# Fitting an antibody to a DUF6894 family protein

How do you grip a surface where greasy and charged groups sit side by side? Our target, a DUF6894 family protein from Sphingomonas, mixes aromatic rings and valines with acidic side chains and an arginine. A binder has to cover the nonpolar parts without stranding the polar ones. Every structure and binding effect we discuss is computed, not measured.

Here is the target: MPRYFFHSADGERSYDEEGVELADDEAARNAAVGYAGEVLRYGGSELWDHGQWRVEVTDQEHQLLFTVITLAVDAPARPRRSST

And here is our starting antibody Fv: VH: QVQLVQSGAEVQKPGASVKVSCKASGYTPNVPVRNWVRQATGQGLEWMGWMLMNFPYSGYAQKFQGRVTLTRNTSISTAYMELTSLRSEDTAVYYCATIDDSDYDGGLYLDYWGQGTLVTVSS VL: DIQLTQSPSSLSASVGDSVTITCRASQGIYDGVAWYQQRPGKVPEVLIYANSNLQSGVPSRFSGSGSGTDFTLTISSLQPEDVATYYCQKIENPPFTFGQGTRLEIK

Backbone model:
């Protein structure tokens, strides 16, 4: 079974050096969504600190295959407090 | 039931580093998160950071940003906390803990705690 | 990071008393305050989660309430085994900050 690597990125990368064997690319797409869900469940407030972050999926040759992008955007009627 | 077993006590000098391990065993498929909490003798609980076990994502308390690094080895269900540039103020018991996530309509809380690891920093 | 300030820092009360411990957050909290009991020499154990939900197996004399920035833990009919330090924690999202603790003693 192919091995896939699931990396975290928000301007800097945190690399998955272990990877996981999955049946195919469709399984890898679904796993990436699942990992994004875990981040939102436990760390969702950090999304507002950066505005976005990504799960990036690579193969064993370090080729980028898929990206799940998560965004949080304020509307003009309710701008955030200036924090930086 | 989740059981978290931590590595043994450490004695370190100022300026050194320490790496504490936390191995999960037992009935575990629902514990994707590890938290690290420390407690100096006679003092309160101090949250240090958290990480996911299945995906390389972590967050740290501002006080520890830059000095603490959380890692894991999923094949042996083990989380690690490394604290660098140790000072005498870092003398404490260090705990790992899980977040209970078995109730979707309930809140989160730290359900299972390791036994604690005493780290002593002395000159 | 959010601060949680508990009041009082310590208290002494008699068996049968009703005591209240407060936790004030520096920012609003929606639904994610937990309360812990730490008996001497033991690891902390959860009493209350999501501001007011009683954990299974915890005596009904413990109750939690509050919203926004102000939260309370109430112990009605204090018992000798309630000697412990009590902590509030924000755990809805990171940071998962603890209050500084409230030490409870029996007169």
């Amino acid at each position: 079974m192919p091995r896939y690597f699931f990396h975290s990125a928000d301007g800097e990368r945190s690399y998955d050096e272990e990877g996981v064997e999955l049946a195919d690319d469709e399984a890898a797409r679904n796993a990436a969504v699942g990992y994004a869900g875990e981040v939102l469940r436990y760390g969702g407030s950090e999304l507002w600190d950066h505005g976005q972050w990504r799960v990036e999926v690579t193969d064993q040759e370090h080729q980028l295959l898929f990206t799940v992008i998560t965004l949080a955007v304020d509307a003009p009627a309710r701008p955030r407090r200036s924090s930086t | 039931q989740v059981q978290l077993v931590q590595s043994g006590a450490e004695v370190q000098k100022p300026g050194a580093s320490v790496k504490v391990s936390c191995k999960a065993s037992g009935y575990t498929p629902n514990v994707p998160v590890r938290n690290w909490v420390r407690q100096a003798t006679g003092q309160g609980l101090e949250w240090m950071g958290w990480m996911l076990m299945n995906f390389p994502y972590s967050g740290y308390a501002q006080k520890f940003q830059g000095r603490v690094t959380l890692t894991r080895n999923t094949s042996i269900s083990t989380a690690y906390m490394e604290l660098t540039s140790l000072r005498s103020e870092d003398t404490a018991v260090y705990y790992c803990a899980t977040i209970d996530d078995s109730d979707y309509d309930g809140g989160l809380y730290l359900d299972y705690w390791g036994q604690g690891t005493l780290v002593t920093v002395s000159s | 990071d959010i601060q949680l300030t508990q009041s009082p820092s310590s208290l002494s009360a008699s068996v049968g008393d009703s005591v209240t411990i407060t936790c004030r957050a520096s920012q609003g909290i929606y639904d994610g305050v937990a309360w812990y009991q730490q008996r001497p020499g033991k690891v902390p154990e959860v009493l209350i989660y999501a501001n007011s939900n009683l954990q299974s197996g915890v005596p009904s004399r413990f109750s939690g309430s509050g919203s926004g920035t102000d939260f309370t833990l109430t112990i009605s009919s204090l018992q000798p085994e309630d000697v412990a330090t009590y902590y509030c924690q924000k755990i809805e999202n990171p940071p998962f900050t603890f209050g500084q603790g409230t030490r409870l003693e029996i007169k």

Numbering runs sequentially along each chain. HC and LC mark the antibody's heavy and light chains, and residues without a chain label belong to the target. Each design is compared with the parent sequence, the best so far, and its mutations carry forward only if they improve on it.

## HC L52F + HC P56D

We begin in CDR-H2 with HC L52F + HC P56D, a poorer predicted binder. Phenylalanine keeps leucine's contacts with target E38, V39 and Y42. Aspartate trades proline's packing along S14, Y15 and D16 for a backbone hydrogen bond to S14, and HC D101 loses its salt bridge to R41. Either mutation could be responsible.

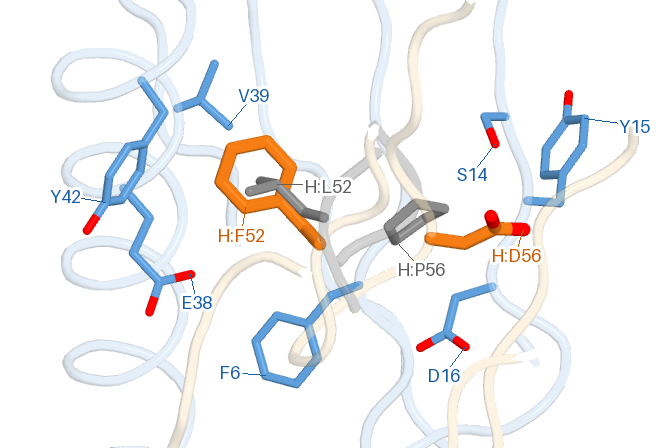
HC L52F + HC P56D near S14, Y15 and Y42, with old side chains gray, new ones orange and target residues blue. The close-ups each come from a single predicted structure, whose polar contacts are dashed; the text follows the consensus of the predictions, so the two can differ.

## HC L52F + HC D101I

With HC L52F + HC D101I, predicted affinity is far lower, and no reliable binding arrangement emerges. In the parent sequence, HC D101 of CDR-H3 pairs with R41 and hydrogen-bonds to Y42. Isoleucine can do neither, though the bulkier phenylalanine may share the blame.

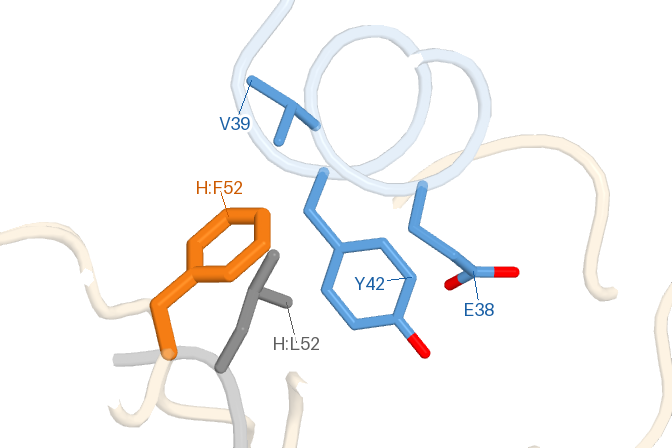
HC L52F beside target E38, V39 and Y42.

## HC F55L + HC Y57Q

HC F55L + HC Y57Q is a far poorer predicted binder, and its placement is uncertain. In the parent's CDR-H2, HC F55 nestles among F6, H7, S8, Y35, V39 and V55, while HC Y57 touches V39 and hydrogen-bonds to E46. Removing both rings probably strips away too much packing.

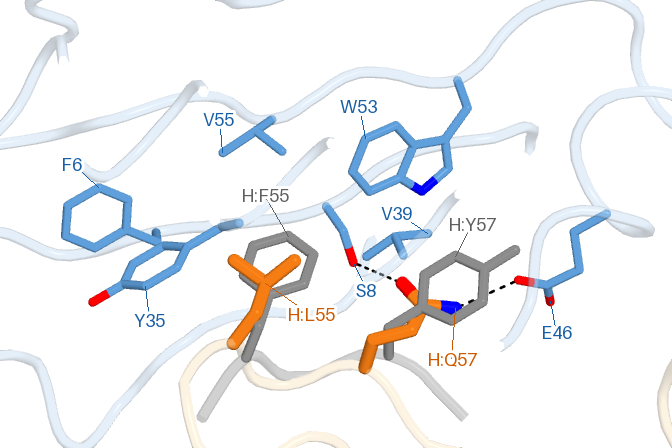
HC F55L + HC Y57Q with target F6, Y35, V39 and E46.

## HC Y57V + LC F96M

Predicted affinity is lower for HC Y57V + LC F96M. Valine still reaches V39 but cannot hydrogen-bond to E46. In CDR-L3, methionine gives up phenylalanine's glancing contact with Y42. HC P56 also leaves S14 and Y15, so the cost may be spread around.

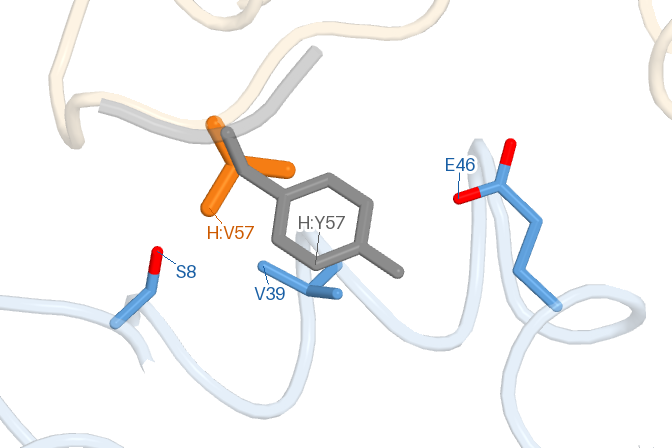
HC Y57V near target S8, V39 and E46.

## HC Y57W

HC Y57W is a better predicted binder and becomes the parent sequence. Tryptophan gives up the hydrogen bond to E46, keeps V39, and extends to S8, D10, H50 and W53. Its broader ring system apparently gains more in packing than it loses with the hydroxyl.

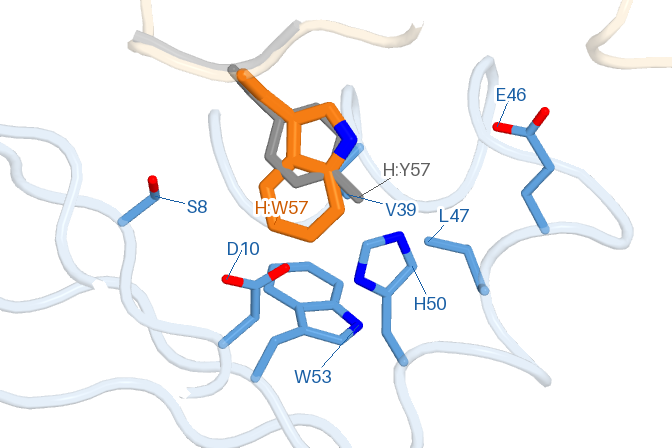
HC Y57W among target S8, D10, V39, H50 and W53.

## HC L52Q

For HC L52Q, predicted affinity is far lower, with no trustworthy model of the complex. Leucine lies against E38, V39 and Y42 on a target helix. Glutamine is similar in size, which suggests that the trouble is putting a polar amide into a nonpolar contact.

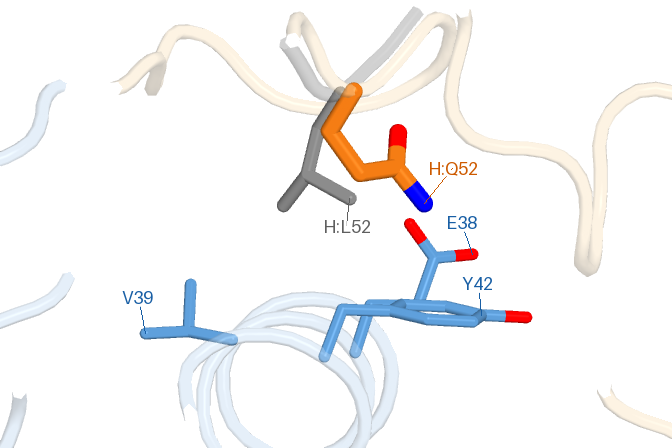
HC L52Q, overlaid on the parent's pose, with target E38, V39 and Y42.

## HC L108I

HC L108I leaves predicted affinity about the same. Both isomers rest against Y42 from CDR-H3, so this contact seems indifferent to where the side chain branches. We keep leucine.

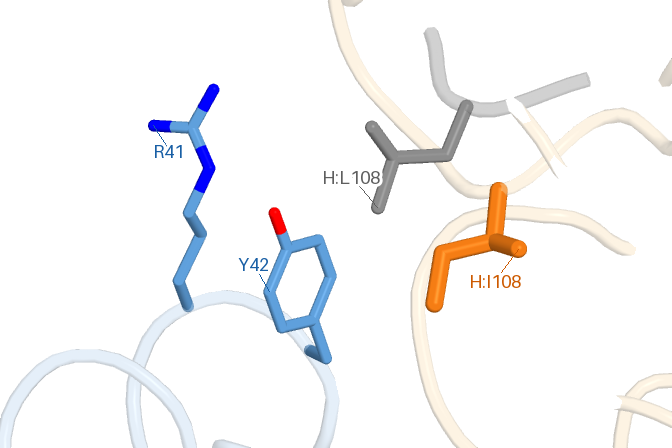
HC L108I beside target R41 and Y42.

## HC N30I + HC I99V

The design HC N30I + HC I99V is a much poorer predicted binder. HC position 30, in CDR-H1, has no lasting target contact before or after, and shortening HC I99 in CDR-H3 removes only a faint touch on Y42. The contacts do not explain so large a loss.

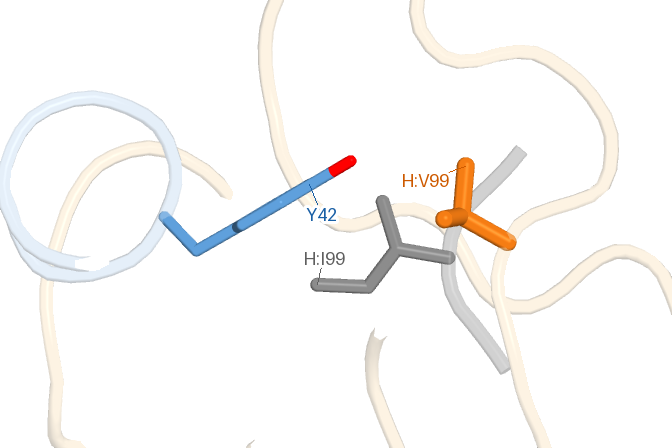
HC I99V next to target Y42.

## HC V33A

Predicted affinity is much lower with HC V33A. Valine in CDR-H1 presses against Y42, and alanine no longer holds that contact. New packing elsewhere, on E38 and R41, does not compensate. We can infer that this small hydrophobic contact matters a great deal.

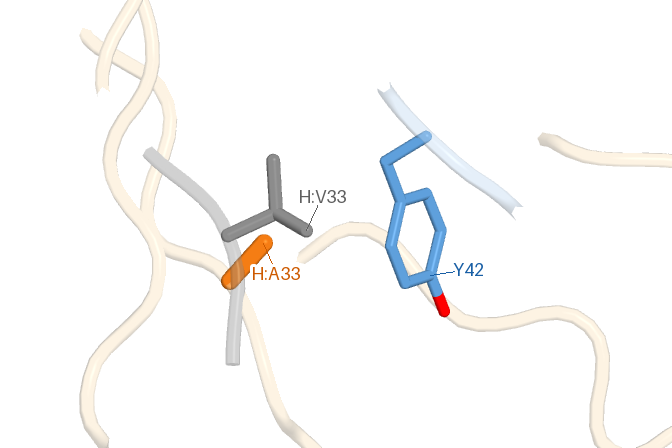
HC V33A with target Y42.

## HC D103N + LC P94A

HC D103N + LC P94A has higher predicted affinity, and both mutations join the parent sequence. In CDR-L3, proline lies against G43 and E46. Alanine keeps G43 and makes backbone-to-backbone hydrogen bonds with Y42 and S45.

Unlike proline, alanine has a backbone NH to donate and leaves the loop freer to adjust, which may explain the gain. HC position 103 stays off the target, but we cannot exclude a contribution from removing its charge.

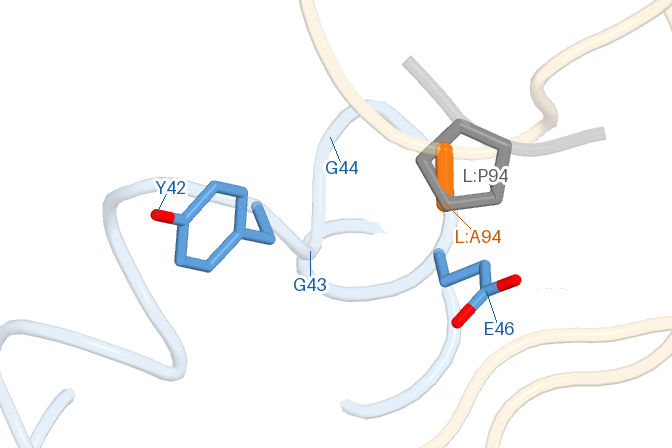
LC P94A near target Y42, G43, G44 and E46.

## HC W57T + LC V33L

HC W57T + LC V33L gives a poorer predicted binder. Threonine keeps V39 and hydrogen-bonds to Y35, but surrenders tryptophan's contacts with S8, L47, H50 and W53. LC position 33, in CDR-L1, engages the target in neither form, so the missing ring is the likelier cause.

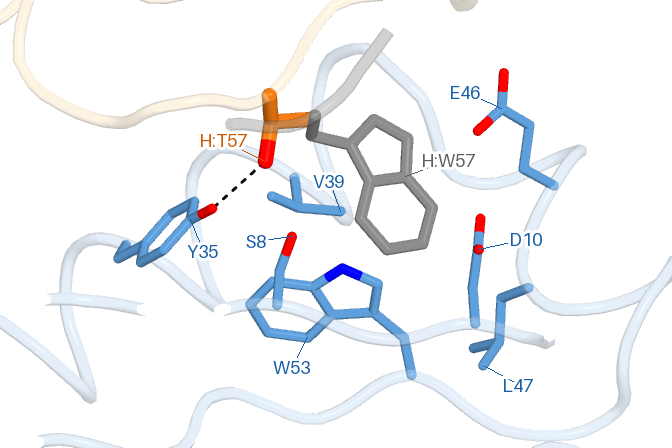
HC W57T among target S8, Y35, V39, L47 and W53.

## HC G107N + HC L108I

Predicted affinity is essentially unchanged by HC G107N + HC L108I. Neither glycine nor asparagine holds on to the target, and isoleucine covers R41 and Y42 as leucine now does.

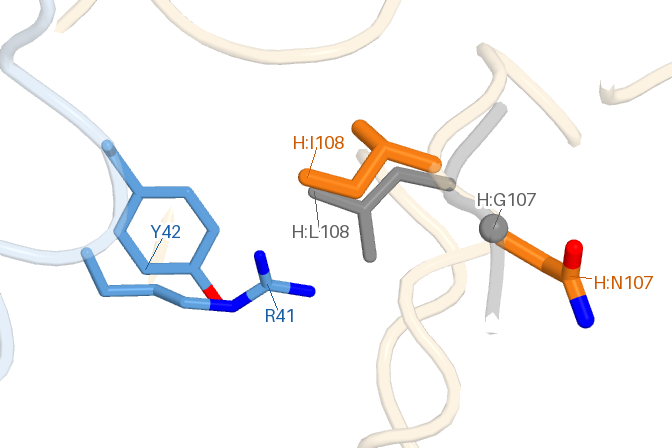
HC G107N + HC L108I beside target R41 and Y42.

## HC V33F

HC V33F is a far poorer predicted binder, and the complex cannot be placed with confidence. The ring probably crowds the space where valine meets Y42. Recall that alanine is also costly: this position seems to have a narrow size window.

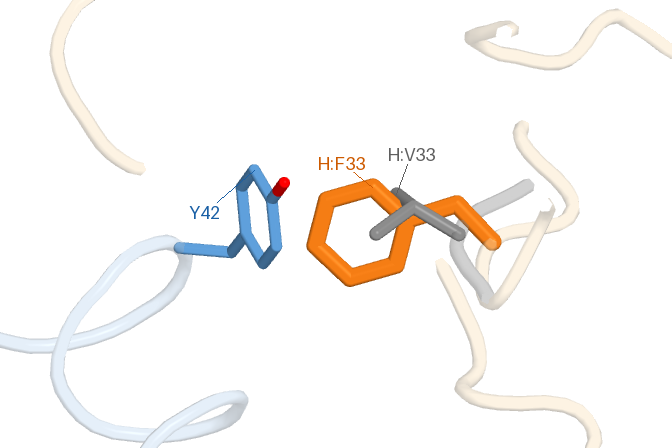
HC V33F next to target Y42.

## HC Y104R

With HC Y104R, predicted affinity holds about level. Neither side chain makes a persistent target contact from this part of CDR-H3, which may be why the new charge is tolerated.

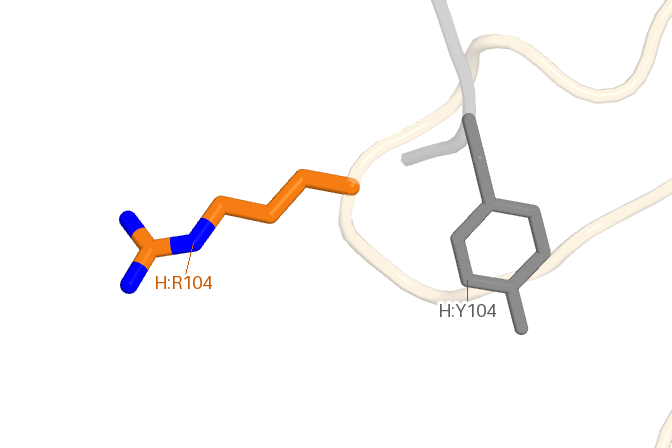
HC Y104R, with the parent overlaid on the new pose and no target residue near enough to draw.

## HC L108I + LC N51A

HC L108I + LC N51A is a comparable predicted binder to the parent sequence. Isoleucine retains Y42, though this time not R41. LC position 51, in CDR-L2, has no stable target contact either way.

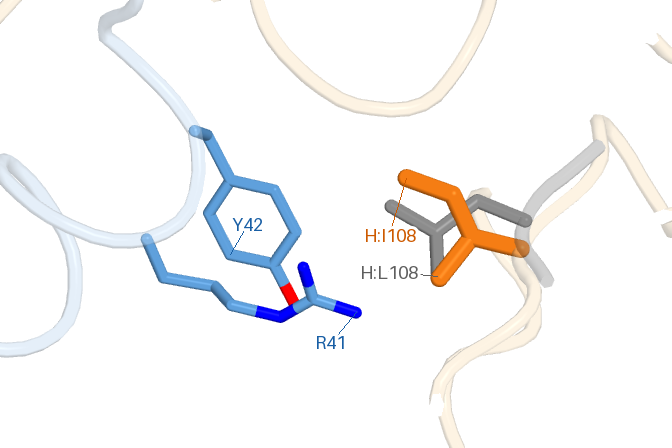
HC L108I with target R41 and Y42.

## HC F55L

On its own, HC F55L makes predicted affinity far lower. Leucine keeps F6 and Y35 but loses H7, S8, V39 and V55. Hydrophobicity alone seems insufficient here, where a broad, flat ring can span the target's strands and helix.

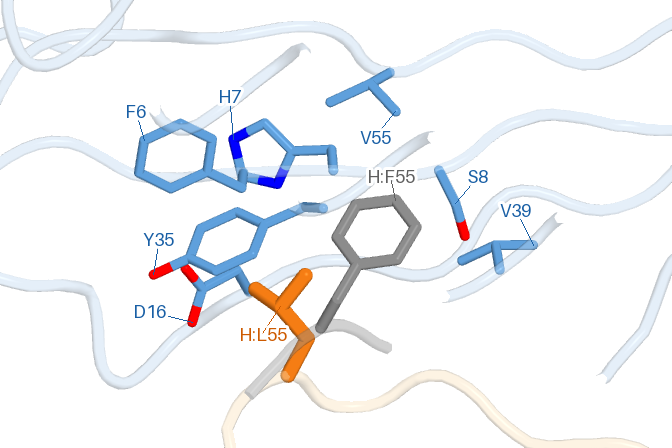
HC F55L among target F6, H7, S8, Y35, V39 and V55.

## HC F55R

HC F55R yields a much poorer predicted binder. Arginine lies against F6, V20 and Y35 and hydrogen-bonds to Y35, but misses H7, S8, V39 and V55. A flexible, charged chain is presumably a poor match for this largely nonpolar pocket.

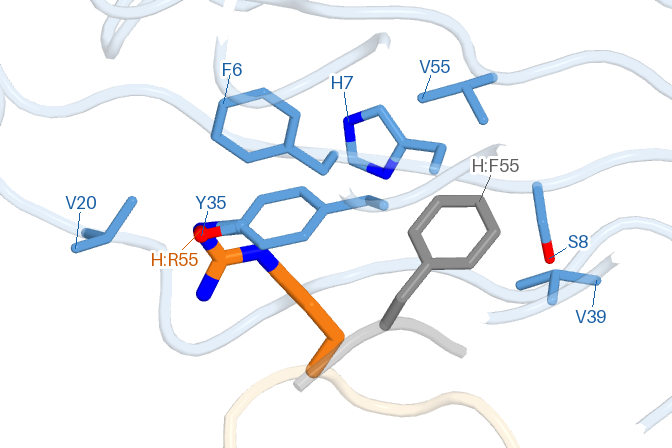
HC F55R near target F6, V20, Y35 and V39.

## What this target wants

The best design carries HC Y57W + HC D103N + LC P94A. It is a far better predicted binder than our starting antibody, and its interface is modelled with confidence.

Its sequence is: VH: QVQLVQSGAEVQKPGASVKVSCKASGYTPNVPVRNWVRQATGQGLEWMGWMLMNFPWSGYAQKFQGRVTLTRNTSISTAYMELTSLRSEDTAVYYCATIDDSNYDGGLYLDYWGQGTLVTVSS VL: DIQLTQSPSSLSASVGDSVTITCRASQGIYDGVAWYQQRPGKVPEVLIYANSNLQSGVPSRFSGSGSGTDFTLTISSLQPEDVATYYCQKIENAPFTFGQGTRLEIK

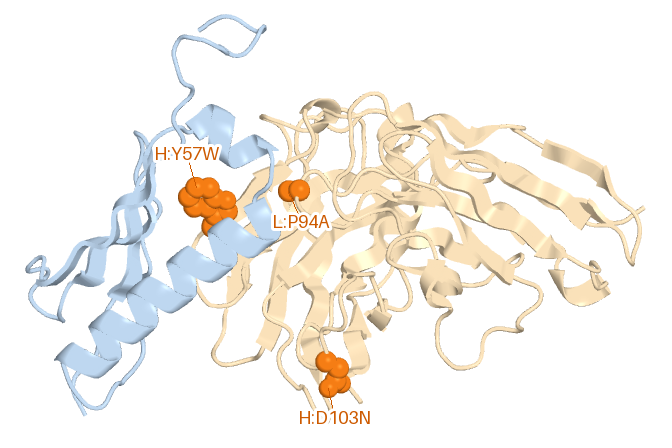
The final complex, with the target pale blue, the binder pale orange and the mutated side chains as orange spheres.

So what do the predictions favor? First, they favor large aromatic rings in CDR-H2: HC F55 against F6, Y35, V39 and V55, and HC W57 reaching L47, H50 and W53.

Second, they favor a snug nonpolar collar around target Y42, with valine at HC 33, leucine at HC 52, and either leucine or isoleucine at HC 108.

Third, they favor polar partners at the rim: HC D101 for R41 and Y42, and the backbone of LC A94 for Y42 and S45. That evidence comes from paired mutations, as does the case for keeping HC N30, HC P56 and HC I99, so hold it more loosely.

To preserve predicted affinity, avoid giving up the rings at HC 55 and HC 57, shrinking or enlarging HC V33, or making HC L52 polar.